# Minibinder design against a Catenulispora GCN5-related N-acetyltransferase

Target, a GCN5-related N-acetyltransferase from Catenulispora: MGKVSYRYAHIEDLDAPTIYALLRLRQEVFIVEWGSSHLDIDGRDTEPSSVHLWAERDGDVLAAVRVVQESDDTLRIERLATRFGARGRGIAGRLLDYAVKMAGERRLLIDVPTALEPWAERFGFARAGDPFIAEGVQQVTMTH

Starting binder: RRRARRRVSADGEEYLEAELDYDELAELMSETVGEPGGVYDIELDEDDEDADPEDRRYRIRLIPRRRRQ

The predicted pose of the binder on its target:
Amino acid sequence: MGKVSYRYAHIEDLDAPTIYALLRLRQEVFIVEWGSSHLDIDGRDTEPSSVHLWAERDGDVLAAVRVVQESDDTLRIERLATRFGARGRGIAGRLLDYAVKMAGERRLLIDVPTALEPWAERFGFARAGDPFIAEGVQQVTMTH
Amino acid sequence: RRRARRRVSADGEEYLEAELDYDELAELMSETVGEPGGVYDIELDEDDEDADPEDRRYRIRLIPRRRRQ
Repeated sequence: MGKVSYRYAHIEDLDAPTIYALLRLRQEVFIVEWGSSHLDIDGRDTEPSSVHLWAERDGDVLAAVRVVQESDDTLRIERLATRFGARGRGIAGRLLDYAVKMAGERRLLIDVPTALEPWAERFGFARAGDPFIAEGVQQVTMTH
Repeated sequence: RRRARRRVSADGEEYLEAELDYDELAELMSETVGEPGGVYDIELDEDDEDADPEDRRYRIRLIPRRRRQ
């Protein structure tokens, strides 16, 4: 029973098994479980400034998130996924908190389903626009 | 003020380790965006999870990318 480790790195610092495991988790969650038809691997995972932030236990990836550069002063949180059996342990919230630290003085954006807006507010995010529909779900952009 | 210590793993690989508070961790993480150099491992003591954010202590390690031969 190992401790959960939290790690982050840019793409050039990741070995192939690690990036493979991160992308596999996203496929399991977004495609297999959620049934999304959206292209998940969209070319941004390999941008030099993109950061992969993840949680692992005993060599198994439990959760992952991607932080991409939107502009010189703005970052965006994307692709937040938690393995089904690892939910309810505060892991996603910890990843979100680390992404906030990573942003520093930069603006940080996330699109969340409107049902999760109160959850994101606990981490200091506030609504930053009108709700919209994406992939059949009402979402809203939030900023920190 | 210098808080980082050079460490050597059992494999003989050097890594950097520092103990940071909340603000110091935030500063470090914000400065590393766009600055590749290795894998960062962030450790928070479980007893500190219940503390107010400003009271939390973090151990961070920079694990350098192994050079290909």

Every structure and every change in binding described here is computed rather than measured.

## Helix 1, strand 3 and the loops that follow them

For M to F at binder position 29 together with Y to M at position 40, the predicted change in binding is a large decrease from the starting design. The binder's M29, on helix 1, lies against target Y8, Y98, K101 and M102. Its Y40, on strand 3, pairs backbone to backbone with target Y8 and also packs against it. The mutant cannot be placed reliably on the target, so its contacts are unknown. A rigid ring may fit poorly where a flexible methionine sat, or position 40 may need its aromatic side chain, but the two effects cannot be separated. The starting design remains the incumbent, meaning the best design so far.

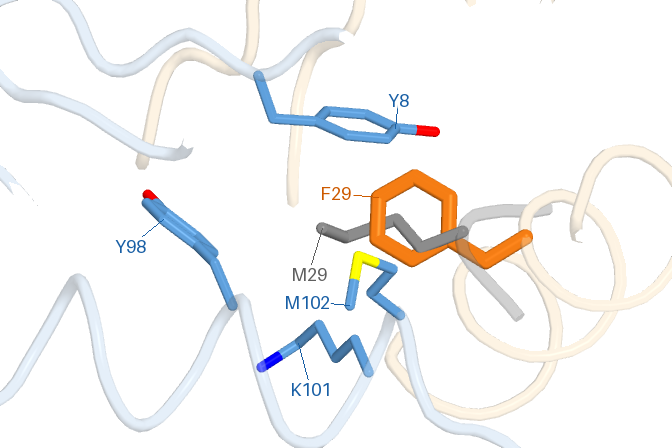
M to F at binder position 29, with the old side chain in gray, the new one in orange, and target Y8, Y98, K101 and M102 in blue. In every panel, a dashed line is a polar contact in that particular model; a bond that most other predictions lack is treated as absent in the text.

With D to Q at position 48 in place, the binder is predicted to outperform the incumbent. This loop position makes no lasting contact with the target as either residue. The change removes a negative charge, but the contacts do not explain the gain. The mutant becomes the incumbent, and Q48 is carried forward.

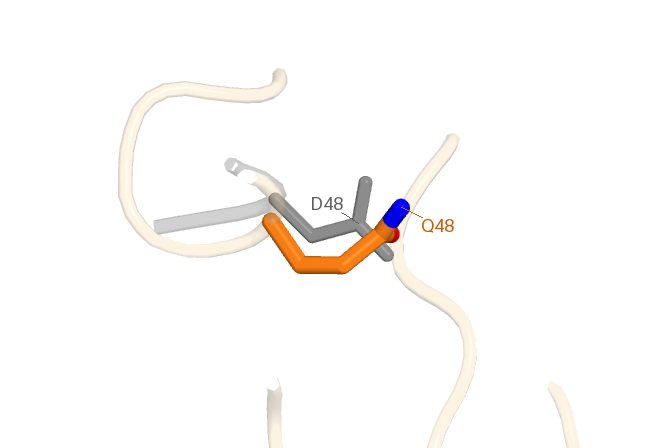
D to Q at binder position 48, with no target residue near enough to be drawn.

Introduced into the incumbent, S to A at position 30 produces essentially no net change in predicted binding. This helix 1 residue hydrogen bonds to target R106 through its backbone, and alanine keeps that bond. The serine hydroxyl therefore appears dispensable. The change is not kept.

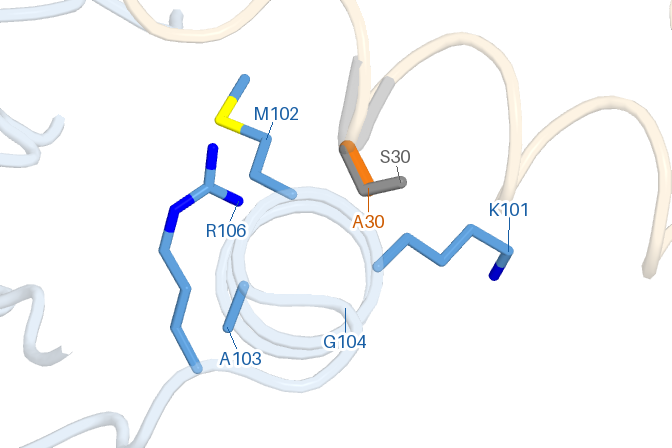
S to A at binder position 30, beside target K101, M102, G104 and R106.

## Around target E12 and D13

In the mutant with P to H at position 36, predicted recognition of the target is far poorer. The binder's P36 sits in the loop between helix 1 and strand 3 and rests on target H10 and E12. Histidine keeps those contacts, reaches target P48 and adds a hydrogen bond to E12. Nearby, however, binder T32 and G34 lose their backbone hydrogen bonds to target H10, while binder V33 gains one and leaves target L75. Proline restricts the backbone, so it may hold a loop shape that is worth more than the added contacts. P36 stays.

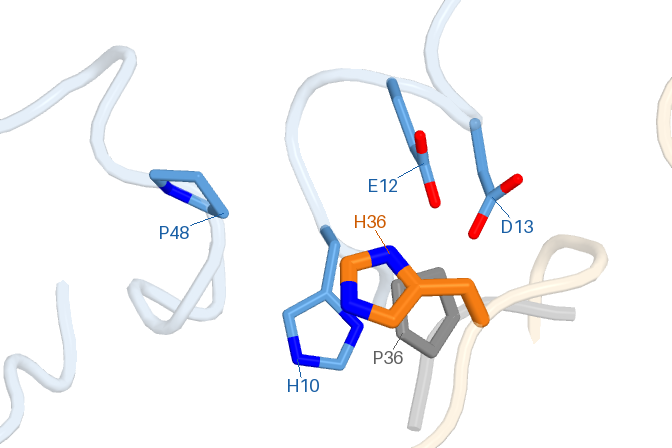
P to H at binder position 36, with target H10, E12, D13 and P48.

When P to R at position 64 is modeled, the complex is about as stable as the incumbent's. Neither residue at this strand 4 position engages the target consistently, which may be why such a different side chain is tolerated. The incumbent is unchanged.

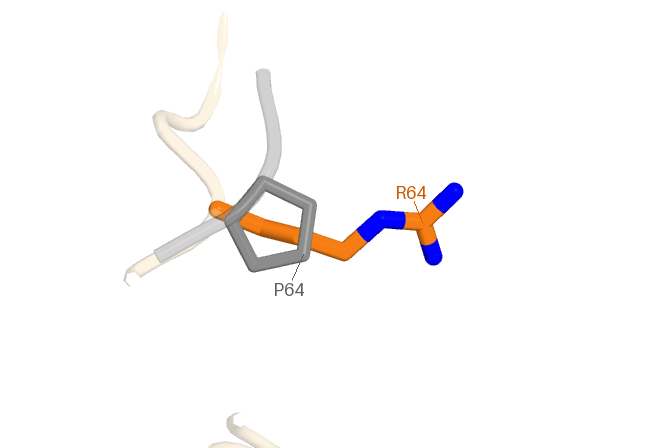
P to R at binder position 64, where no target residue is close enough to show.

Judged against the incumbent, the mutant with L to Q at position 28 and R to N at position 65 has a far looser predicted hold on the target. The binder's L28, on helix 1, only grazes target Y8, and glutamine makes no regular contact. The binder's loop residue R65 forms salt bridges with target E12 and D13, whereas the shorter, neutral asparagine hydrogen bonds to D13 and to the backbone of E12. Losing the positive charge at this acidic patch is a plausible cause, although the loss of leucine may contribute. Both changes are dropped.

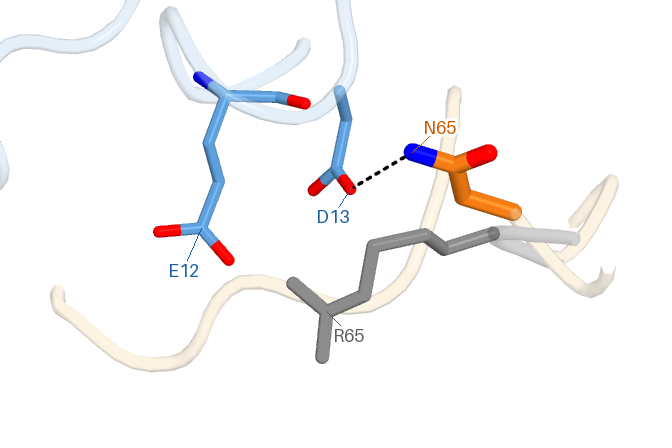
R to N at binder position 65, facing target E12 and D13.

## The strand pairing and the target helix from R94 to M102

For L to Y at position 44, the computed change in binding is negligible. Leucine at this loop position just brushes target R94. The larger tyrosine packs against R94, and binder E46 gains a salt bridge to the same arginine. These extra contacts bring no clear benefit, so L44 is retained.

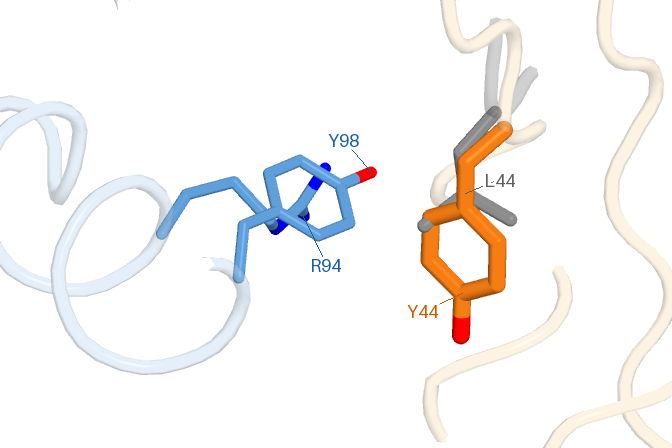
L to Y at binder position 44, near target R94 and Y98.

With I to V at position 42 and E to Q at position 43 in place, the binder is predicted to underperform the incumbent. Both positions lie on strand 3. Valine preserves the backbone pairing with target Y6 and still touches target Y8 and Y98, while glutamine gives up a marginal contact with target K3. Elsewhere, binder R65 gains packing on target E12, but binder T32 loses its backbone bond to target H10 and binder V33 leaves target L75. The smaller valine may fill the space by the tyrosines less well, though the lost charge could also matter. Neither change is kept.

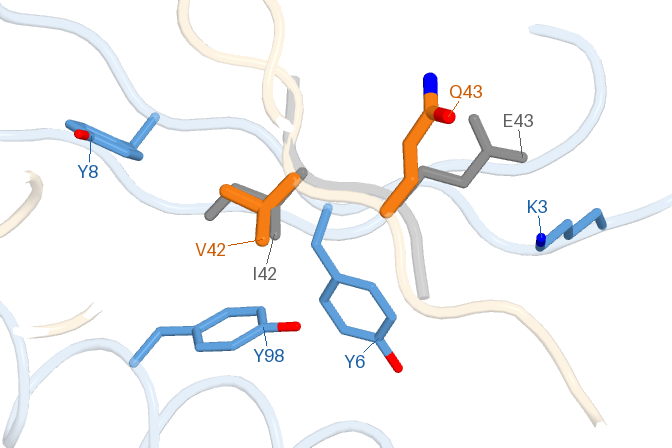
I to V at binder position 42 and E to Q at position 43, with target K3, Y6, Y8 and Y98.

Introduced into the incumbent, Y to R at position 22 produces no appreciable change in predicted binding. The binder's Y22, on helix 1, leans on target K101, whereas arginine makes only glancing contact with that lysine. This suggests that the tyrosine's packing contributes little. The incumbent stands.

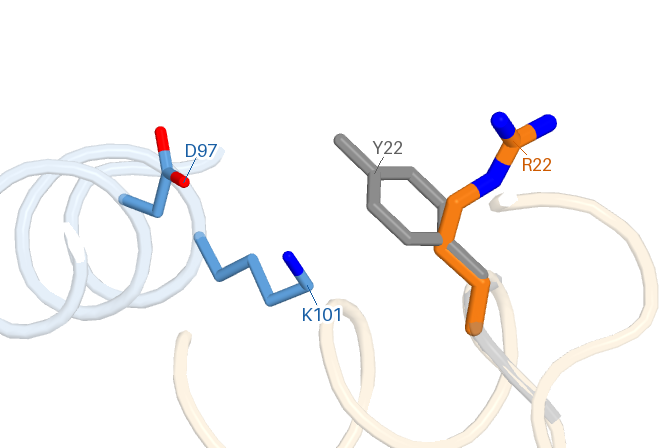
Y to R at binder position 22, alongside target D97 and K101.

In the mutant with G to E at position 38 and Y to M at position 40, computed recognition of the target is much poorer. In the incumbent, the backbone of binder G38 hydrogen bonds to target D13, and binder Y40 pairs with and lies against target Y8. No dependable bound structure emerges for the mutant. Glutamate would bring a negative charge near D13 and remove glycine's backbone freedom. Methionine at position 40 is also shared with the earlier mutant that could not be placed, which makes it suspect, but neither mutant isolates it. Both changes are discarded.

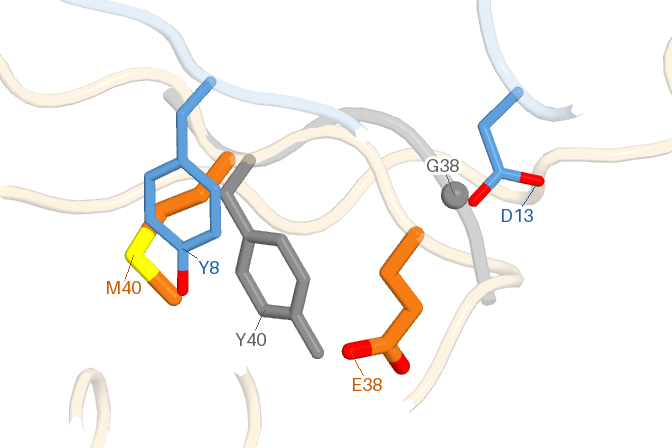
Y to M at binder position 40 and G to E at position 38, with target Y8 and D13.

When Y to D at position 22 and D to I at position 41 are modeled together, the complex is stabilized. Binder D22 replaces packing on target K101 with a salt bridge. On strand 3, binder I41 gives up aspartate's salt bridge to target R7 but still packs against that residue. Binder L25 gains contact with target Y98 and binder I42 with target Y6, while binder V39 loses target R7 and binder R56 comes close to the like charge of target R94. The new charge pair may help, as may the preference of β-branched isoleucine for strands, but neither change can be credited alone. This mutant becomes the incumbent, carrying D22, I41 and Q48.

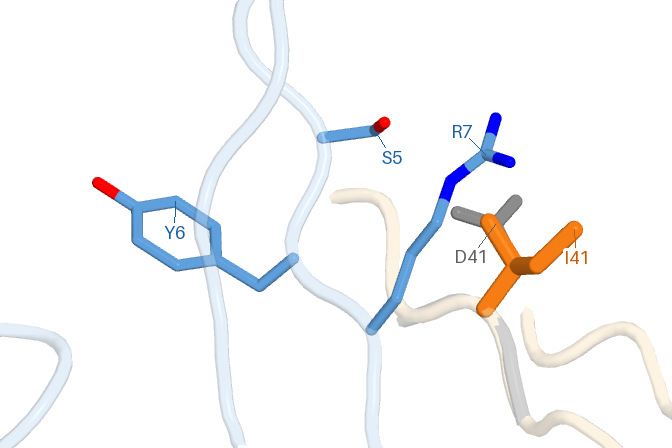
D to I at binder position 41, next to target S5, Y6 and R7.

## The loop over target H10 and its flanks

Judged against the incumbent, the mutant with L to F at position 28 and G to D at position 34 has a predicted hold that is neither firmer nor looser. Phenylalanine, like leucine, only skims target Y8. In the loop, binder D34 trades glycine's backbone bond to target H10 for a salt bridge with target R106. Binder V33 picks up a backbone bond to H10 but loses target L75, and binder S30 loses its bond to R106. The gains and losses may roughly cancel, and neither change is adopted.

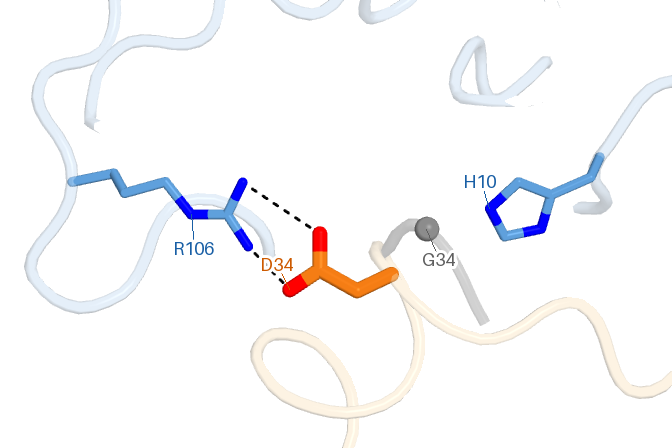
G to D at binder position 34, with target H10 and R106.

For P to R at position 36, the predicted change in binding is a decrease. Arginine retains proline's packing on target H10 and E12, forms a salt bridge with E12, and both touches target P48 and hydrogen bonds to its backbone. Binder V33 and E35 gain backbone bonds to H10. As with histidine, though, binder G34 loses its bond to H10 and binder V33 comes away from target L75. The repeated pattern supports the inference that proline maintains a favorable loop shape, so P36 stays.

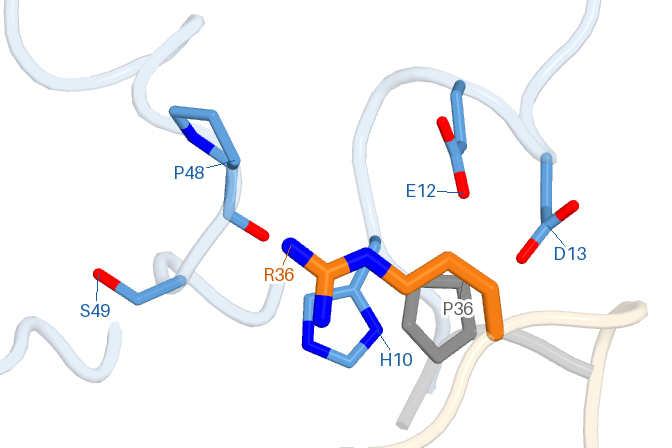
P to R at binder position 36, among target H10, E12, D13, P48 and S49.

With S to A at position 30 and R to L at position 68 in place, the binder is expected to match the incumbent. Alanine again preserves the backbone bond to target R106. Near the binder's C-terminus, leucine loses the salt bridge between R68 and target E12 and finds no stable replacement. Since alanine alone is neutral in the earlier mutant, this salt bridge probably adds little. Neither change is carried forward.

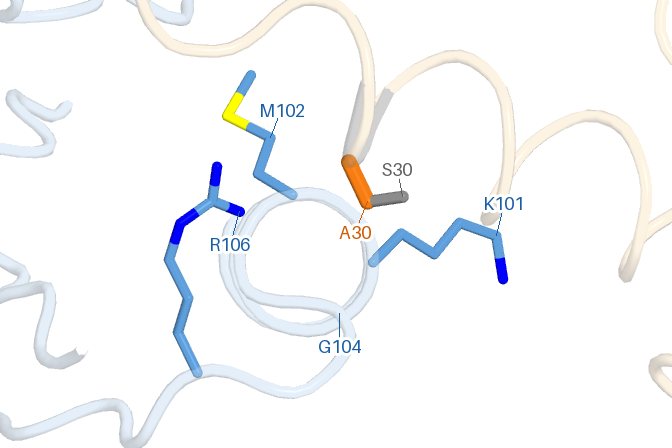
S to A at binder position 30, shown with target K101, M102, G104 and R106.

Introduced into the incumbent, V to I at position 33 and E to Q at position 35 produce about the same predicted binding. The binder's V33 nestles against target V51, L75, M102 and R106, and isoleucine keeps these contacts while extending to target S49. Position 35 stays at the fringe of target H10. Binder T32 exchanges its hydrogen bond to target Y8 for packing on Y8 and V51. The largely hydrophobic site seems to accept a slightly bigger side chain without rewarding it, and the incumbent is retained.

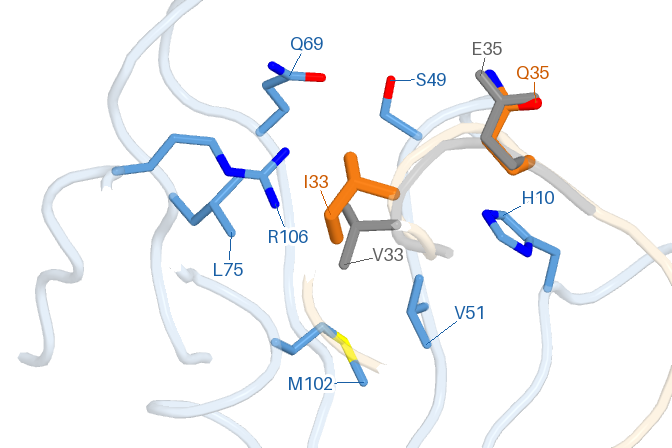
V to I at binder position 33 and E to Q at position 35, with target H10, S49, V51, L75, M102 and R106.

In the mutant with E to A at position 35 and Y to F at position 40, predicted recognition of the target is intact. Alanine has the same slight contact with target H10 as glutamate, and phenylalanine keeps both the backbone pairing and the packing with target Y8. Binder T32 again swaps its hydrogen bond for packing on target Y8 and V51, and binder V33 reaches target S49. The hydroxyl of Y40 appears unnecessary when the ring remains. The changes are not kept.

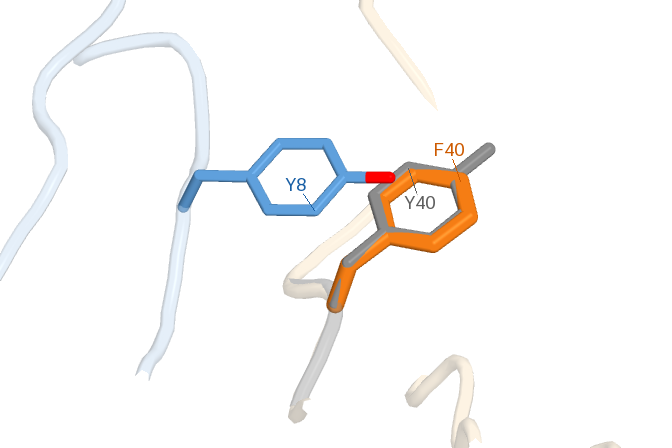
Y to F at binder position 40, against target Y8.

When D to Y at position 22 and V to A at position 33 are modeled together, the complex is destabilized. Position 22 returns from a salt bridge with target K101 to packing on it. Binder A33 keeps target M102 and gains a backbone bond to target H10, but no longer reaches target V51, L75 or R106. Binder L25 also loses target Y98, and binder S30 and G34 lose their backbone bonds to R106 and H10, respectively. An underfilled hydrophobic site and the lost charge pair are both plausible causes. The incumbent keeps D22 and V33.

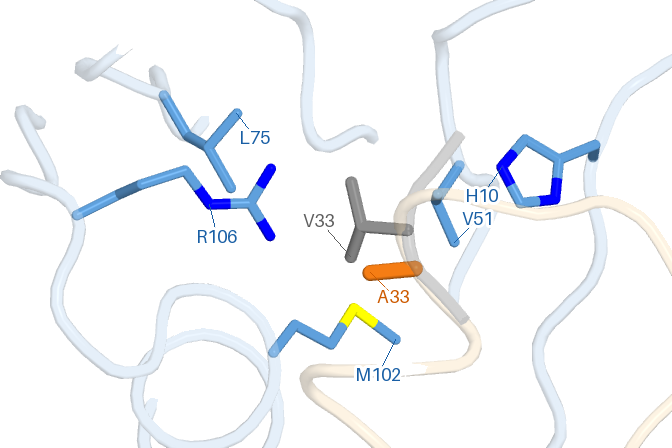
V to A at binder position 33, with target H10, V51, L75, M102 and R106.

## The whole interface

The best design carries Y to D at position 22, D to I at position 41 and D to Q at position 48. It is predicted to bind far better than the starting design, and its interface is modeled with confidence.

Final binder: RRRARRRVSADGEEYLEAELDDDELAELMSETVGEPGGVYIIELDEDQEDADPEDRRYRIRLIPRRRRQ

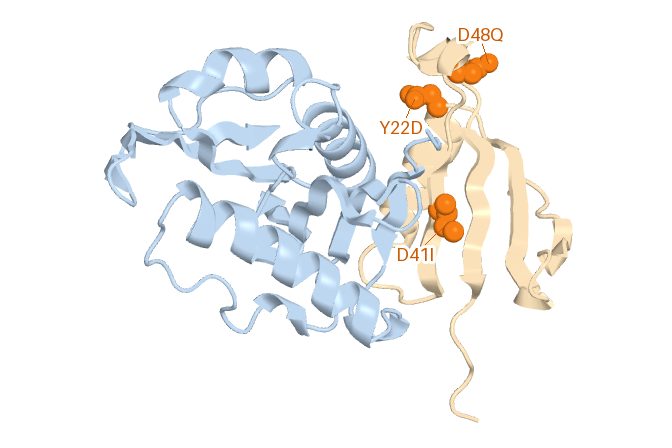
The final complex, with the target in pale blue, the binder in pale orange and the side chains that differ from the start as orange spheres.

The predictions favor a binder whose strand 3 pairs with the target backbone at Y6 and Y8. The preferred side chains there are an aromatic ring at position 40, either Y or F, and isoleucine at positions 41 and 42. On helix 1, they favor L25 and M29 against target Y98 and K101, with an acidic residue at position 22 facing K101. The support for binder D22 and I41 applies to the pair, and Q48 is favored for reasons the contacts do not reveal.

In the connecting loop, the predictions favor V or I at position 33 to cover target V51, L75 and M102, and proline at position 36 over target H10 and E12. At the target's acidic E12 and D13, they favor keeping binder G38 and the positive charge of R65, whereas R68 appears dispensable.

The clearest thing to avoid is replacing binder P36 with H or R, which lowers predicted binding despite adding contacts. F at position 29, A at 33, E at 38, M at 40, V at 42 with Q at 43, and N at 65 with Q at 28 are also best avoided, with the caution that each is seen only in a mutant with two changes.